Substitutions in a nanobody directed at a bacterial diguanylate cyclase

The target is a bacterial diguanylate cyclase.

Target sequence: MLLFISRDITERVQRREELRALSLEDALTKVNNRRGFFHLAEQQLKVANRTGNTMLLFFLDVDGMKWINDNLGHKEGDLALIEAANVLREAFRESDIIGRVGGDEFAVLAIEASSEEADDIVARLQQRLDSRNAQSGRHYVLSLSVGITAYDPGAALPLDELMARADALMYEHKRAKQGAS

Starting nanobody, numbered sequentially along the chain: QVQLVESGGGLVQAGGSLRLSCAVSGRTSGIQAAGWFRQAPGKEREFVATIDWEDGSTLYADSVKGRFTISRDTAKNMVFLQMNSLKIEDTALYYCAVIAFGYTDDYDDEDEYNYWGQGTQVTVSS

Computed backbone of the complex, before any changes:
């Protein structure tokens, strides 16, 4: 038991160091960068094709980043991105693949996850955001727009098509929030 | 998801200059890179230049290096190709293309580009 746990932690630290050496880690948030995310995600699509397991792909945008940068400065914008990445680490499992795939955009591949689990994951994500926003000293509301697509090995779509679909759904979520306010 | 429209082509004398523009519309948050490719009559389409959307690093075909400059304006979602010291052999249909919602290290490989414009004609006369 203890030896197995110790080995698992050591392998995780070694993997993170290898990602940094290959420039696969985002320097600001320390999650995977775009290259690292796609590399790991493509490997997992191959595994899913063999095992038949479904996965969920999340595409996320940090809301209001232009406003934060323009009104509070780029240092505060950087902190918002770091906080978003930390919220994602808390809401998703260690086995899930998290990446910063654009300036304000994140992607998560939730391994061996099904559509039935999506609502629970979104609820955890929102709970962590609410907890962070309740803390004093914050000059903005940390908010994410989210789009979700399922990877089904039976209808195996290329990763770029899955990403484009998740982005479209994320944009609809973003627009719905703007219209509702 | 992404639509591209080129403009700025036309007829120009050898030694002259042209600036091509490409308007990128739709969901542009997923763009990794934008590039220019060209196809001369009777020839295969060839790589001209590409620019990384995030960090602005560039790559040029040897035949245009030092004469052509690619740039982008991420706020306006525009891609540009400044073509100086034009030669007759630069005559071609010029295509704007992007890599969106994917990733590659092979920025000069046209098979990696998944969204394309219809092209703008550049004709260089003697």
């Amino acid at each position: 038991m203890l030896l197995f746990i110790s080995r698992d932690i050591t392998e995780r630290v070694q993997r993170r160091e290898e990602l940094r050496a290959l420039s696969l880690e985002d320097a600001l948030t320390k999650v995977n960068n775009r290259r690292g995310f796609f590399h790991l995600a493509e490997q997992q699509l191959k595994v899913a094709n063999r095992t038949g397991n479904t996965m969920l792909l999340f595409f996320l945008d940090v809301d209001g980043m232009k406003w934060i940068n323009d009104n509070l400065g780029h240092k505060e914008g950087d902190l918002a991105l770091i906080e978003a990445a930390n919220v994602l680490r808390e809401a998703f499992r260690e086995s899930d693949i998290i990446g910063r795939v654009g300036g304000d955009e994140f992607a998560v591949l939730a391994i061996e996850a099904s559509s039935e689990e999506a609502d629970d994951i979104v609820a955890r994500l929102q709970q962590r955001l609410d907890s962070r926003n309740a803390q004093s000293g914050r000059h903005y509301v940390l908010s994410l727009s989210v789009g979700i697509t399922a990877y089904d090995p039976g209808a195996a779509l290329p990763l770029d098509e899955l990403m484009a679909r998740a982005d479209a759904l994320m944009y609809e979520h973003k627009r719905a929030k703007q219209g509702a306010s | 998801q992404v639509q591209l429209v080129e403009s700025g082509g036309g007829l120009v004398q050898a030694g002259g200059s042209l600036r091509l523009s490409c308007a990128v519309s739709g969901r542009t948050s997923g763009i990794q890179a934008a590039g220019w490719f060209r196809q001369a009559p009777g020839k295969e389409r060839e790589f001209v230049a590409t620019i990384d959307w995030e960090d602005g690093s560039t790559l040029y075909a040897d035949s245009v290096k030092g004469r052509f400059t690619i740039s982008r304006d991420t706020a306006k979602n525009m891609v540009f190709l400044q073509m100086n010291s034009l030669k007759i052999e630069d005559t071609a249909l010029y295509y704007c293309a992007v890599i969106a919602f994917g990733y590659t290290d092979d920025y000069d490989d046209e098979d990696e580009y998944n969204y394309w414009g219809q092209g703008t004609q550049v004709t260089v006369s003697s």

Every structure and binding outcome here comes from computation rather than measurement.

The first candidate carries Gly30Asn in the nanobody's CDR1 loop and is predicted to have far higher affinity than the starting design. Gly30 offers only a backbone hydrogen bond to target Arg34. Asn30 hydrogen-bonds to the target's Arg34, Glu105 and Val101 backbone, and rests against its Phe59. Nearby, binder Ser29 switches its hydrogen bond from target Asp167 to Glu105, and binder Gln32 eases away from Arg34. The new side chain probably helps by occupying space that glycine leaves empty. This candidate becomes the reference, the design on which further substitutions are made and judged.

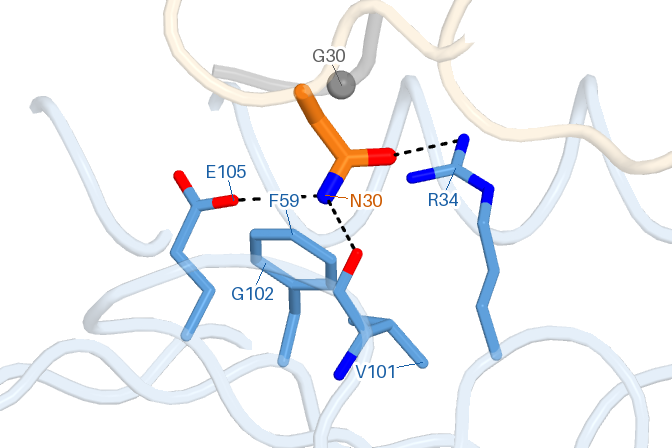
Gly30Asn beside target Arg34, Phe59, Val101 and Glu105, with the old residue in gray, the new in orange and target residues in blue. In every panel, a dashed line is a polar contact in that particular model; the description keeps to bonds found in a majority of the models.

For Arg27Tyr, also in CDR1, the predicted binding verdict is strongly unfavorable. In the reference, Arg27 forms a salt bridge with Asp167 and lies against Tyr171, both on a target helix. The candidate cannot be placed reliably on the target, so its contacts are unknown, but a neutral ring cannot supply that salt bridge. Arg27 stays.

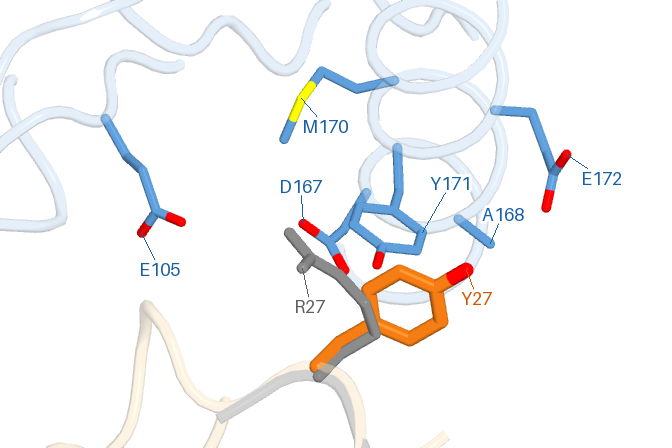
Arg27Tyr overlaid on the reference pose, near target Asp167, Met170 and Tyr171.

With Tyr103Glu in CDR3, the modelled interaction suffers greatly. Tyr103 lies against Arg34, Arg35 and Phe38 on a target helix, where a broad ring can cover both the phenylalanine and the hydrocarbon portions of the arginines. Glutamate might seem a good partner for two positive residues, yet it yields no dependable complex. This suggests that the site needs packing surface more than another charge.

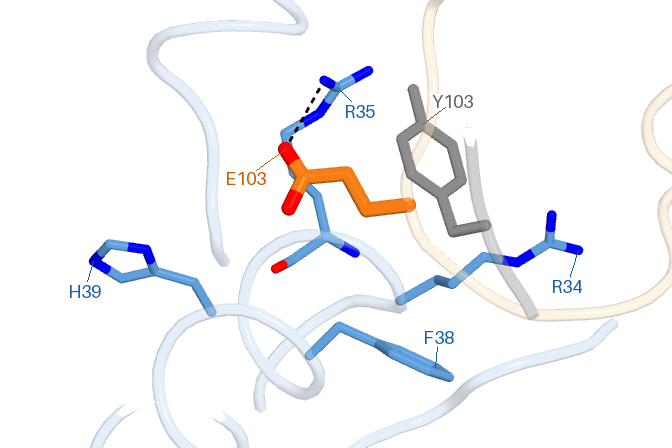
Tyr103Glu with target Arg34, Arg35, Phe38 and His39.

When Asp105Gly in CDR3 is evaluated for binding, the computed call is strongly unfavorable. Binder Asp105 makes a salt bridge with target Arg35, and the glycine candidate has no well-defined position on the target. Glycine removes the carboxylate and may also loosen the loop, and either effect could contribute.

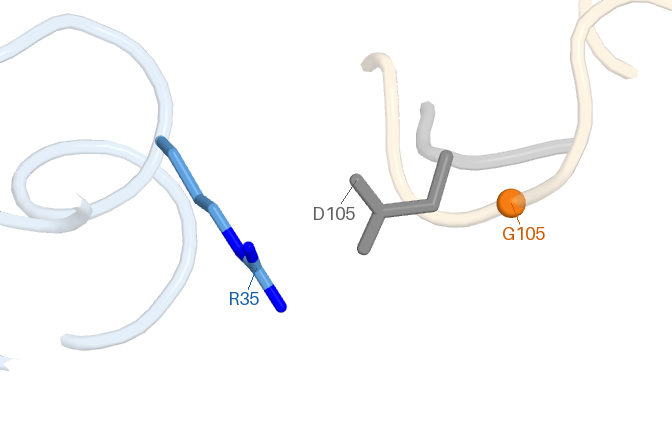
Asp105Gly overlaid on the reference pose, beside target Arg35.

The Asn30Lys candidate is predicted to associate with the target far less readily than the reference. Lys30 keeps the contact with target Phe59 and forms salt bridges with Glu105 and Asp167. However, it gives up asparagine's hydrogen bonds to target Arg34 and Val101, and binder Ser29 loses its bond to Glu105. Burying a positive charge near Arg34 may cost more than the new ion pairs return, so an added salt bridge is no guarantee of improvement.

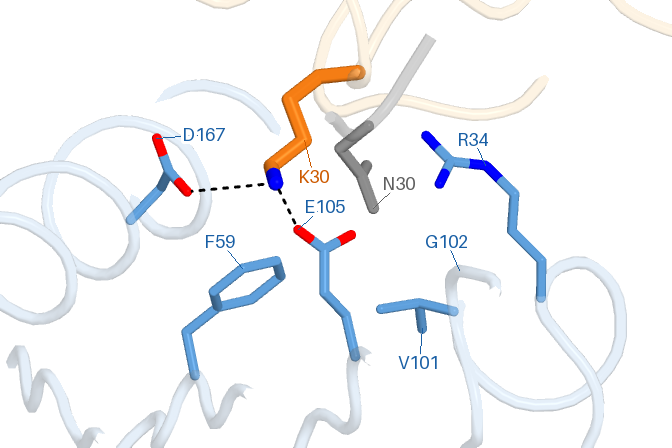
Asn30Lys among target Arg34, Phe59, Val101, Glu105 and Asp167.

Gly102Asp in CDR3 is a large predicted loss for binding. Binder Gly102 hydrogen-bonds to target Arg34 through its backbone, and the aspartate candidate gives no trustworthy arrangement of the two proteins. Although its charge complements arginine, the close backbone approach may leave no room for a side chain, or may require a loop shape that glycine adopts most easily.

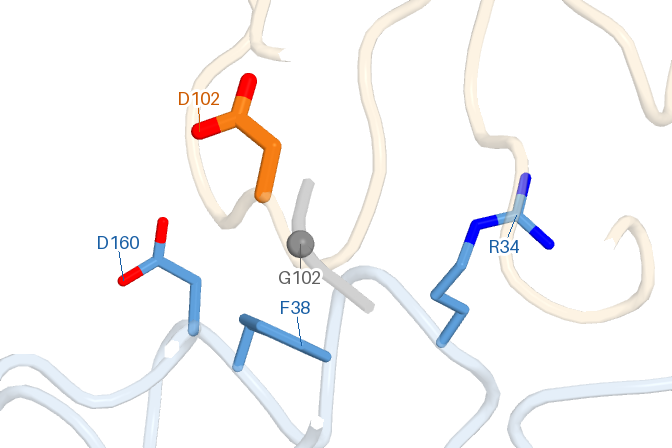
Gly102Asp with target Arg34, Phe38 and Asp160.

Asn30Val in CDR1, combined with Phe101Tyr and Asn114Pro in CDR3, is predicted to reduce affinity relative to the reference. Val30 makes just a backbone hydrogen bond to target Arg34, and Pro114 only grazes target Asp160, to which Asn114 was hydrogen-bonded. Tyr101 keeps phenylalanine's packing against target Met163, Ala164 and Asp167, while adding contact with Asp160 and a hydrogen bond to Asp167. Elsewhere, binder Arg27 gains a salt bridge with target Glu105 but leaves Tyr171, and binder Gln1 leaves target Ala164. The losses seem to outweigh the gains, though no single substitution can be blamed.

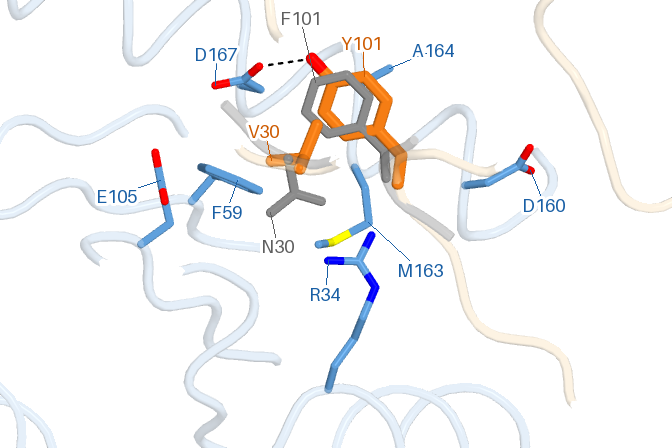
Phe101Tyr and Asn30Val with target Arg34, Phe59, Asp160, Met163 and Asp167.

For Asn30Leu, Glu54Asp and Phe101Tyr together, the predicted binding verdict is favorable. Leu30 trades asparagine's polar network for nonpolar packing against target Phe59 and Val101, with a backbone hydrogen bond to Arg34. Tyr101 again lies along the target helix from Asp160 to Asp167 and hydrogen-bonds to Asp167. Position 54, in CDR2, makes no lasting target contact with either side chain. Binder Gln1 loses its contact with target Ala164, and binder Ser29 its bond to target Glu105. Leucine's fit and tyrosine's hydroxyl are plausible sources of the gain, but their effects are not separated. All three substitutions pass into the new reference.

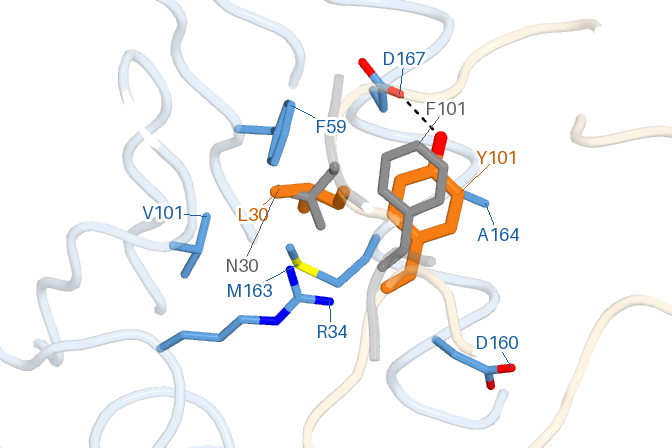
Phe101Tyr and Asn30Leu with target Arg34, Phe59, Val101, Met163 and Asp167.

With Gln32Trp in CDR1 and Tyr101Val and Gly102Tyr in CDR3, the modelled interaction suffers severely. In the reference, Gln32 only brushes target Arg34, Gly102 bonds to it, and Tyr101 covers the helix around target Met163. No credible complex emerges for the candidate. Valine may be too short to replace the ring, while two bulky newcomers may crowd Arg34.

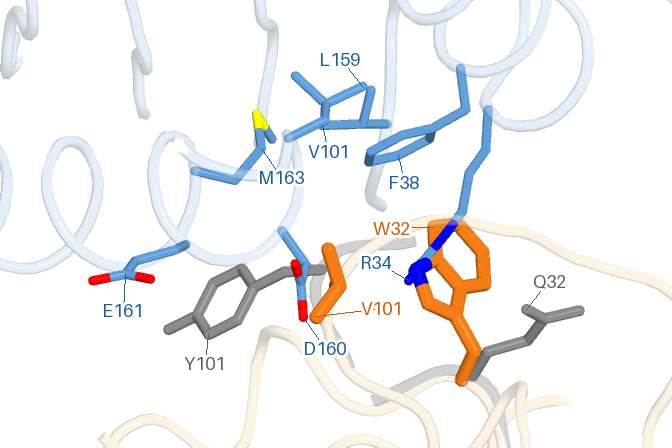
Tyr101Val and Gln32Trp overlaid on the reference pose, near target Arg34, Phe38, Asp160 and Met163.

Tyr101Lys is evaluated alone, and the computed call on binding is strongly unfavorable. Tyr101 touches two target aspartates, Asp160 and Asp167, so a positive charge might look attractive. Yet the lysine candidate cannot be positioned with any certainty. A thin, flexible chain probably cannot reproduce the ring's packing across those residues and the intervening Met163 and Ala164.

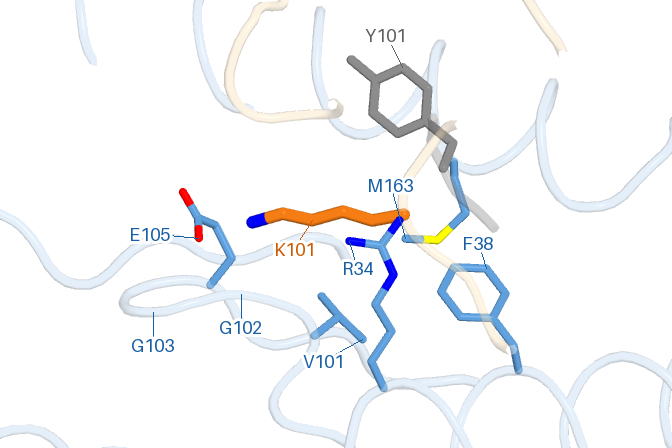
Tyr101Lys overlaid on the reference pose, near target Arg34, Phe38, Glu105 and Met163.

The candidate bearing Leu30Ser, Gln32Tyr and Tyr103Trp is expected to associate far less readily than the reference. Its placement is uncertain, so only the old contacts offer clues. Serine is small and polar where Leu30 meets target Phe59 and Val101, tyrosine adds bulk beside target Arg34, and tryptophan may not fit where Tyr103 meets target Arg34, Arg35 and Phe38. Any of these could be responsible.

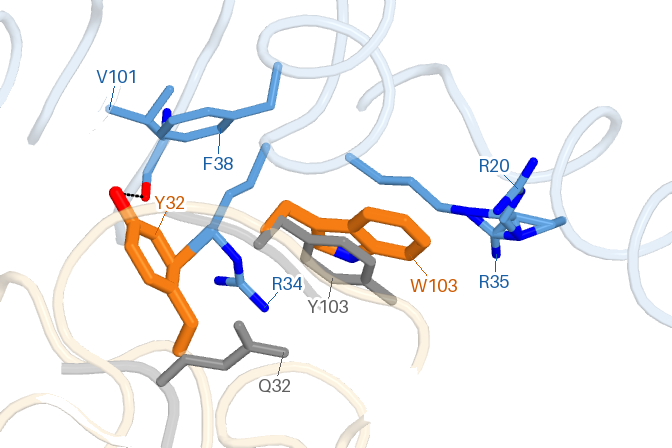
Tyr103Trp and Gln32Tyr with target Arg20, Arg34, Arg35 and Phe38.

The combination of Arg27Ile, Asp105Tyr and Asn114Tyr is a large predicted loss for binding. It removes the side chains that form salt bridges with target Asp167 and Arg35, along with the asparagine that hydrogen-bonds to target Asp160. No reliable complex results, consistent with the earlier single substitutions at binder positions 27 and 105. The separate effect of Asn114Tyr is unknown.

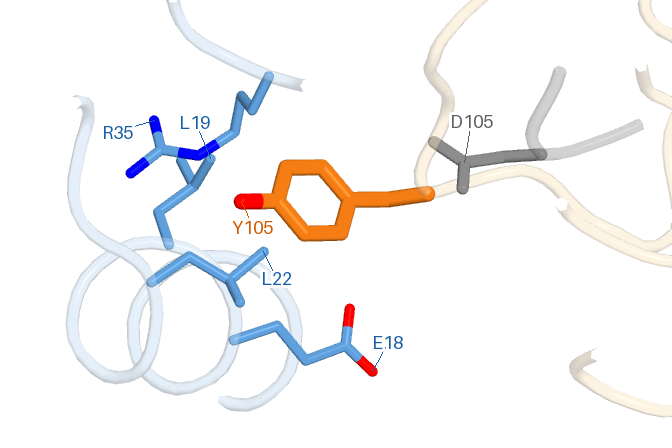
Asp105Tyr with target Glu18, Leu19, Leu22 and Arg35.

Ala100Tyr, Tyr103Ile and Asp105His, all in CDR3, are together predicted to reduce affinity sharply. Ala100 sits in light contact with target Arg34 and Asp160, where a large ring may not fit. The other two substitutions remove the aromatic ring beside target Phe38 and the negative charge facing target Arg35. The candidate's bound arrangement is unresolved, so these explanations remain inferences.

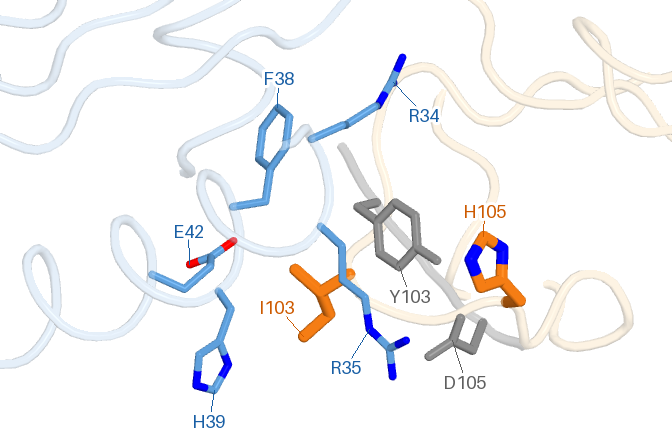
Tyr103Ile and Asp105His overlaid on the reference pose, near target Arg34, Arg35, Phe38 and His39.

For Arg27Lys, the predicted binding verdict is unfavorable. Lys27 still rests against target Tyr171, but the salt bridge with Asp167 disappears even though the positive charge is conserved. Arginine's longer reach and flat guanidinium group probably let it serve both target residues at once. The reference keeps Arg27.

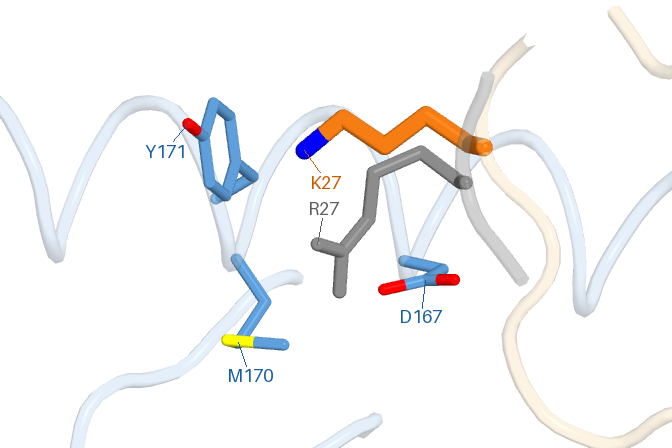
Arg27Lys with target Asp167, Met170 and Tyr171.

With Arg27Tyr and Ser29Asp in CDR1 and Tyr115Ile in CDR3, the modelled interaction suffers heavily. No convincing complex is found, as happened with Arg27Tyr alone, so losing the salt bridge to target Asp167 may be explanation enough. In addition, binder Ser29 lies close to target Glu105 and Asp167, which could repel an aspartate. Binder Tyr115 only skims target Ala164, a contact that says little about its role.

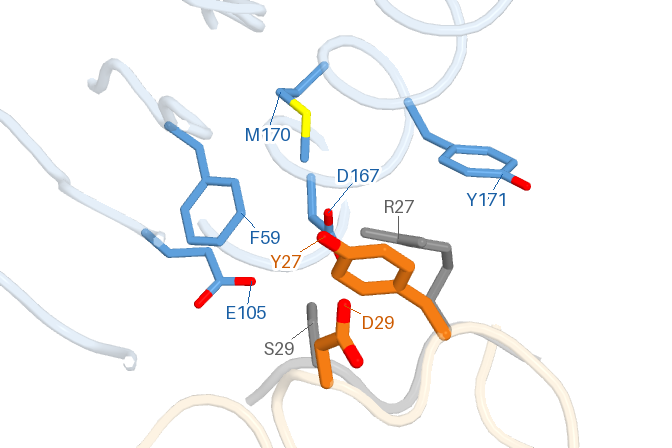
Arg27Tyr and Ser29Asp overlaid on the reference pose, near target Glu105, Asp167 and Tyr171.

When Leu30Gly, Gln32Leu and Tyr101Phe are evaluated together, the computed call on binding is strongly unfavorable. Gly30 retains the backbone bond to target Arg34 but loses the packing against Phe59 and Val101. Binder Phe101 covers the same helical surface as tyrosine without the hydrogen bond to target Asp167. Leu32 settles more closely against Arg34 than glutamine does, which apparently fails to make up for these losses.

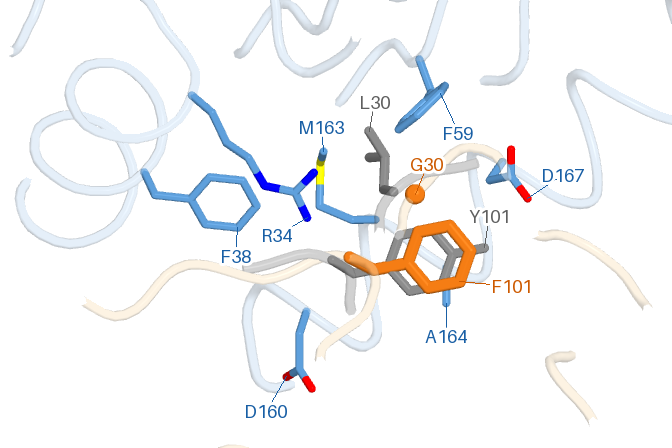
Tyr101Phe and Leu30Gly with target Arg34, Phe59, Asp160, Met163 and Asp167.

The best design overall differs from the start by Gly30Leu, Glu54Asp and Phe101Tyr. Its interface is modelled with confidence, and it is predicted to bind far better than the starting nanobody.

Final sequence: QVQLVESGGGLVQAGGSLRLSCAVSGRTSLIQAAGWFRQAPGKEREFVATIDWDDGSTLYADSVKGRFTISRDTAKNMVFLQMNSLKIEDTALYYCAVIAYGYTDDYDDEDEYNYWGQGTQVTVSS

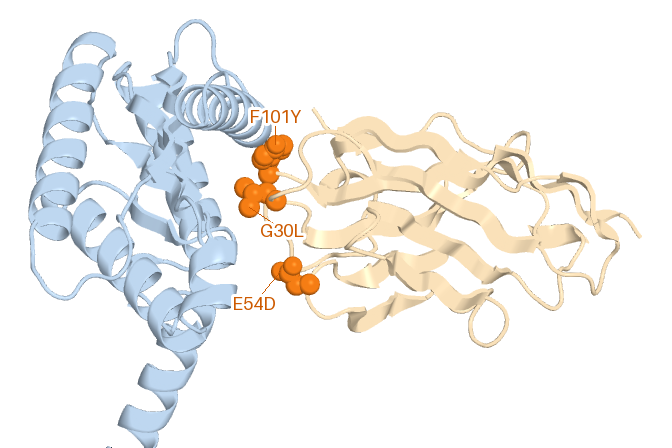
The whole final complex, with the target in pale blue, the binder in pale orange and the side chains that differ from the start as orange spheres.

The predictions favor a binder that engages this target through CDR1 and CDR3. In CDR1, they favor arginine at position 27, pairing with target Asp167 while lying against Tyr171. Position 30 does best with an uncharged side chain that reaches target Phe59 and Val101: asparagine serves largely through hydrogen bonds, and leucine, present in the best design, through packing.

In CDR3, the predictions favor an aromatic ring at position 101 against the target helix bearing Met163 and Ala164, where tyrosine can also bond to Asp167. They favor glycine at 102 for the backbone approach to target Arg34, tyrosine at 103 against target Arg34, Arg35 and Phe38, and aspartate at 105 opposite target Arg35. Binder Asn114 supplies a hydrogen bond to target Asp160, although its contribution, like that of binder Asp54, is never isolated.

The changes to avoid, by the same predictions, are breaking either salt bridge, leaving position 30 without a side chain, and placing a charge at binder position 30, 101, 102 or 103 merely because an opposite charge lies nearby on the target.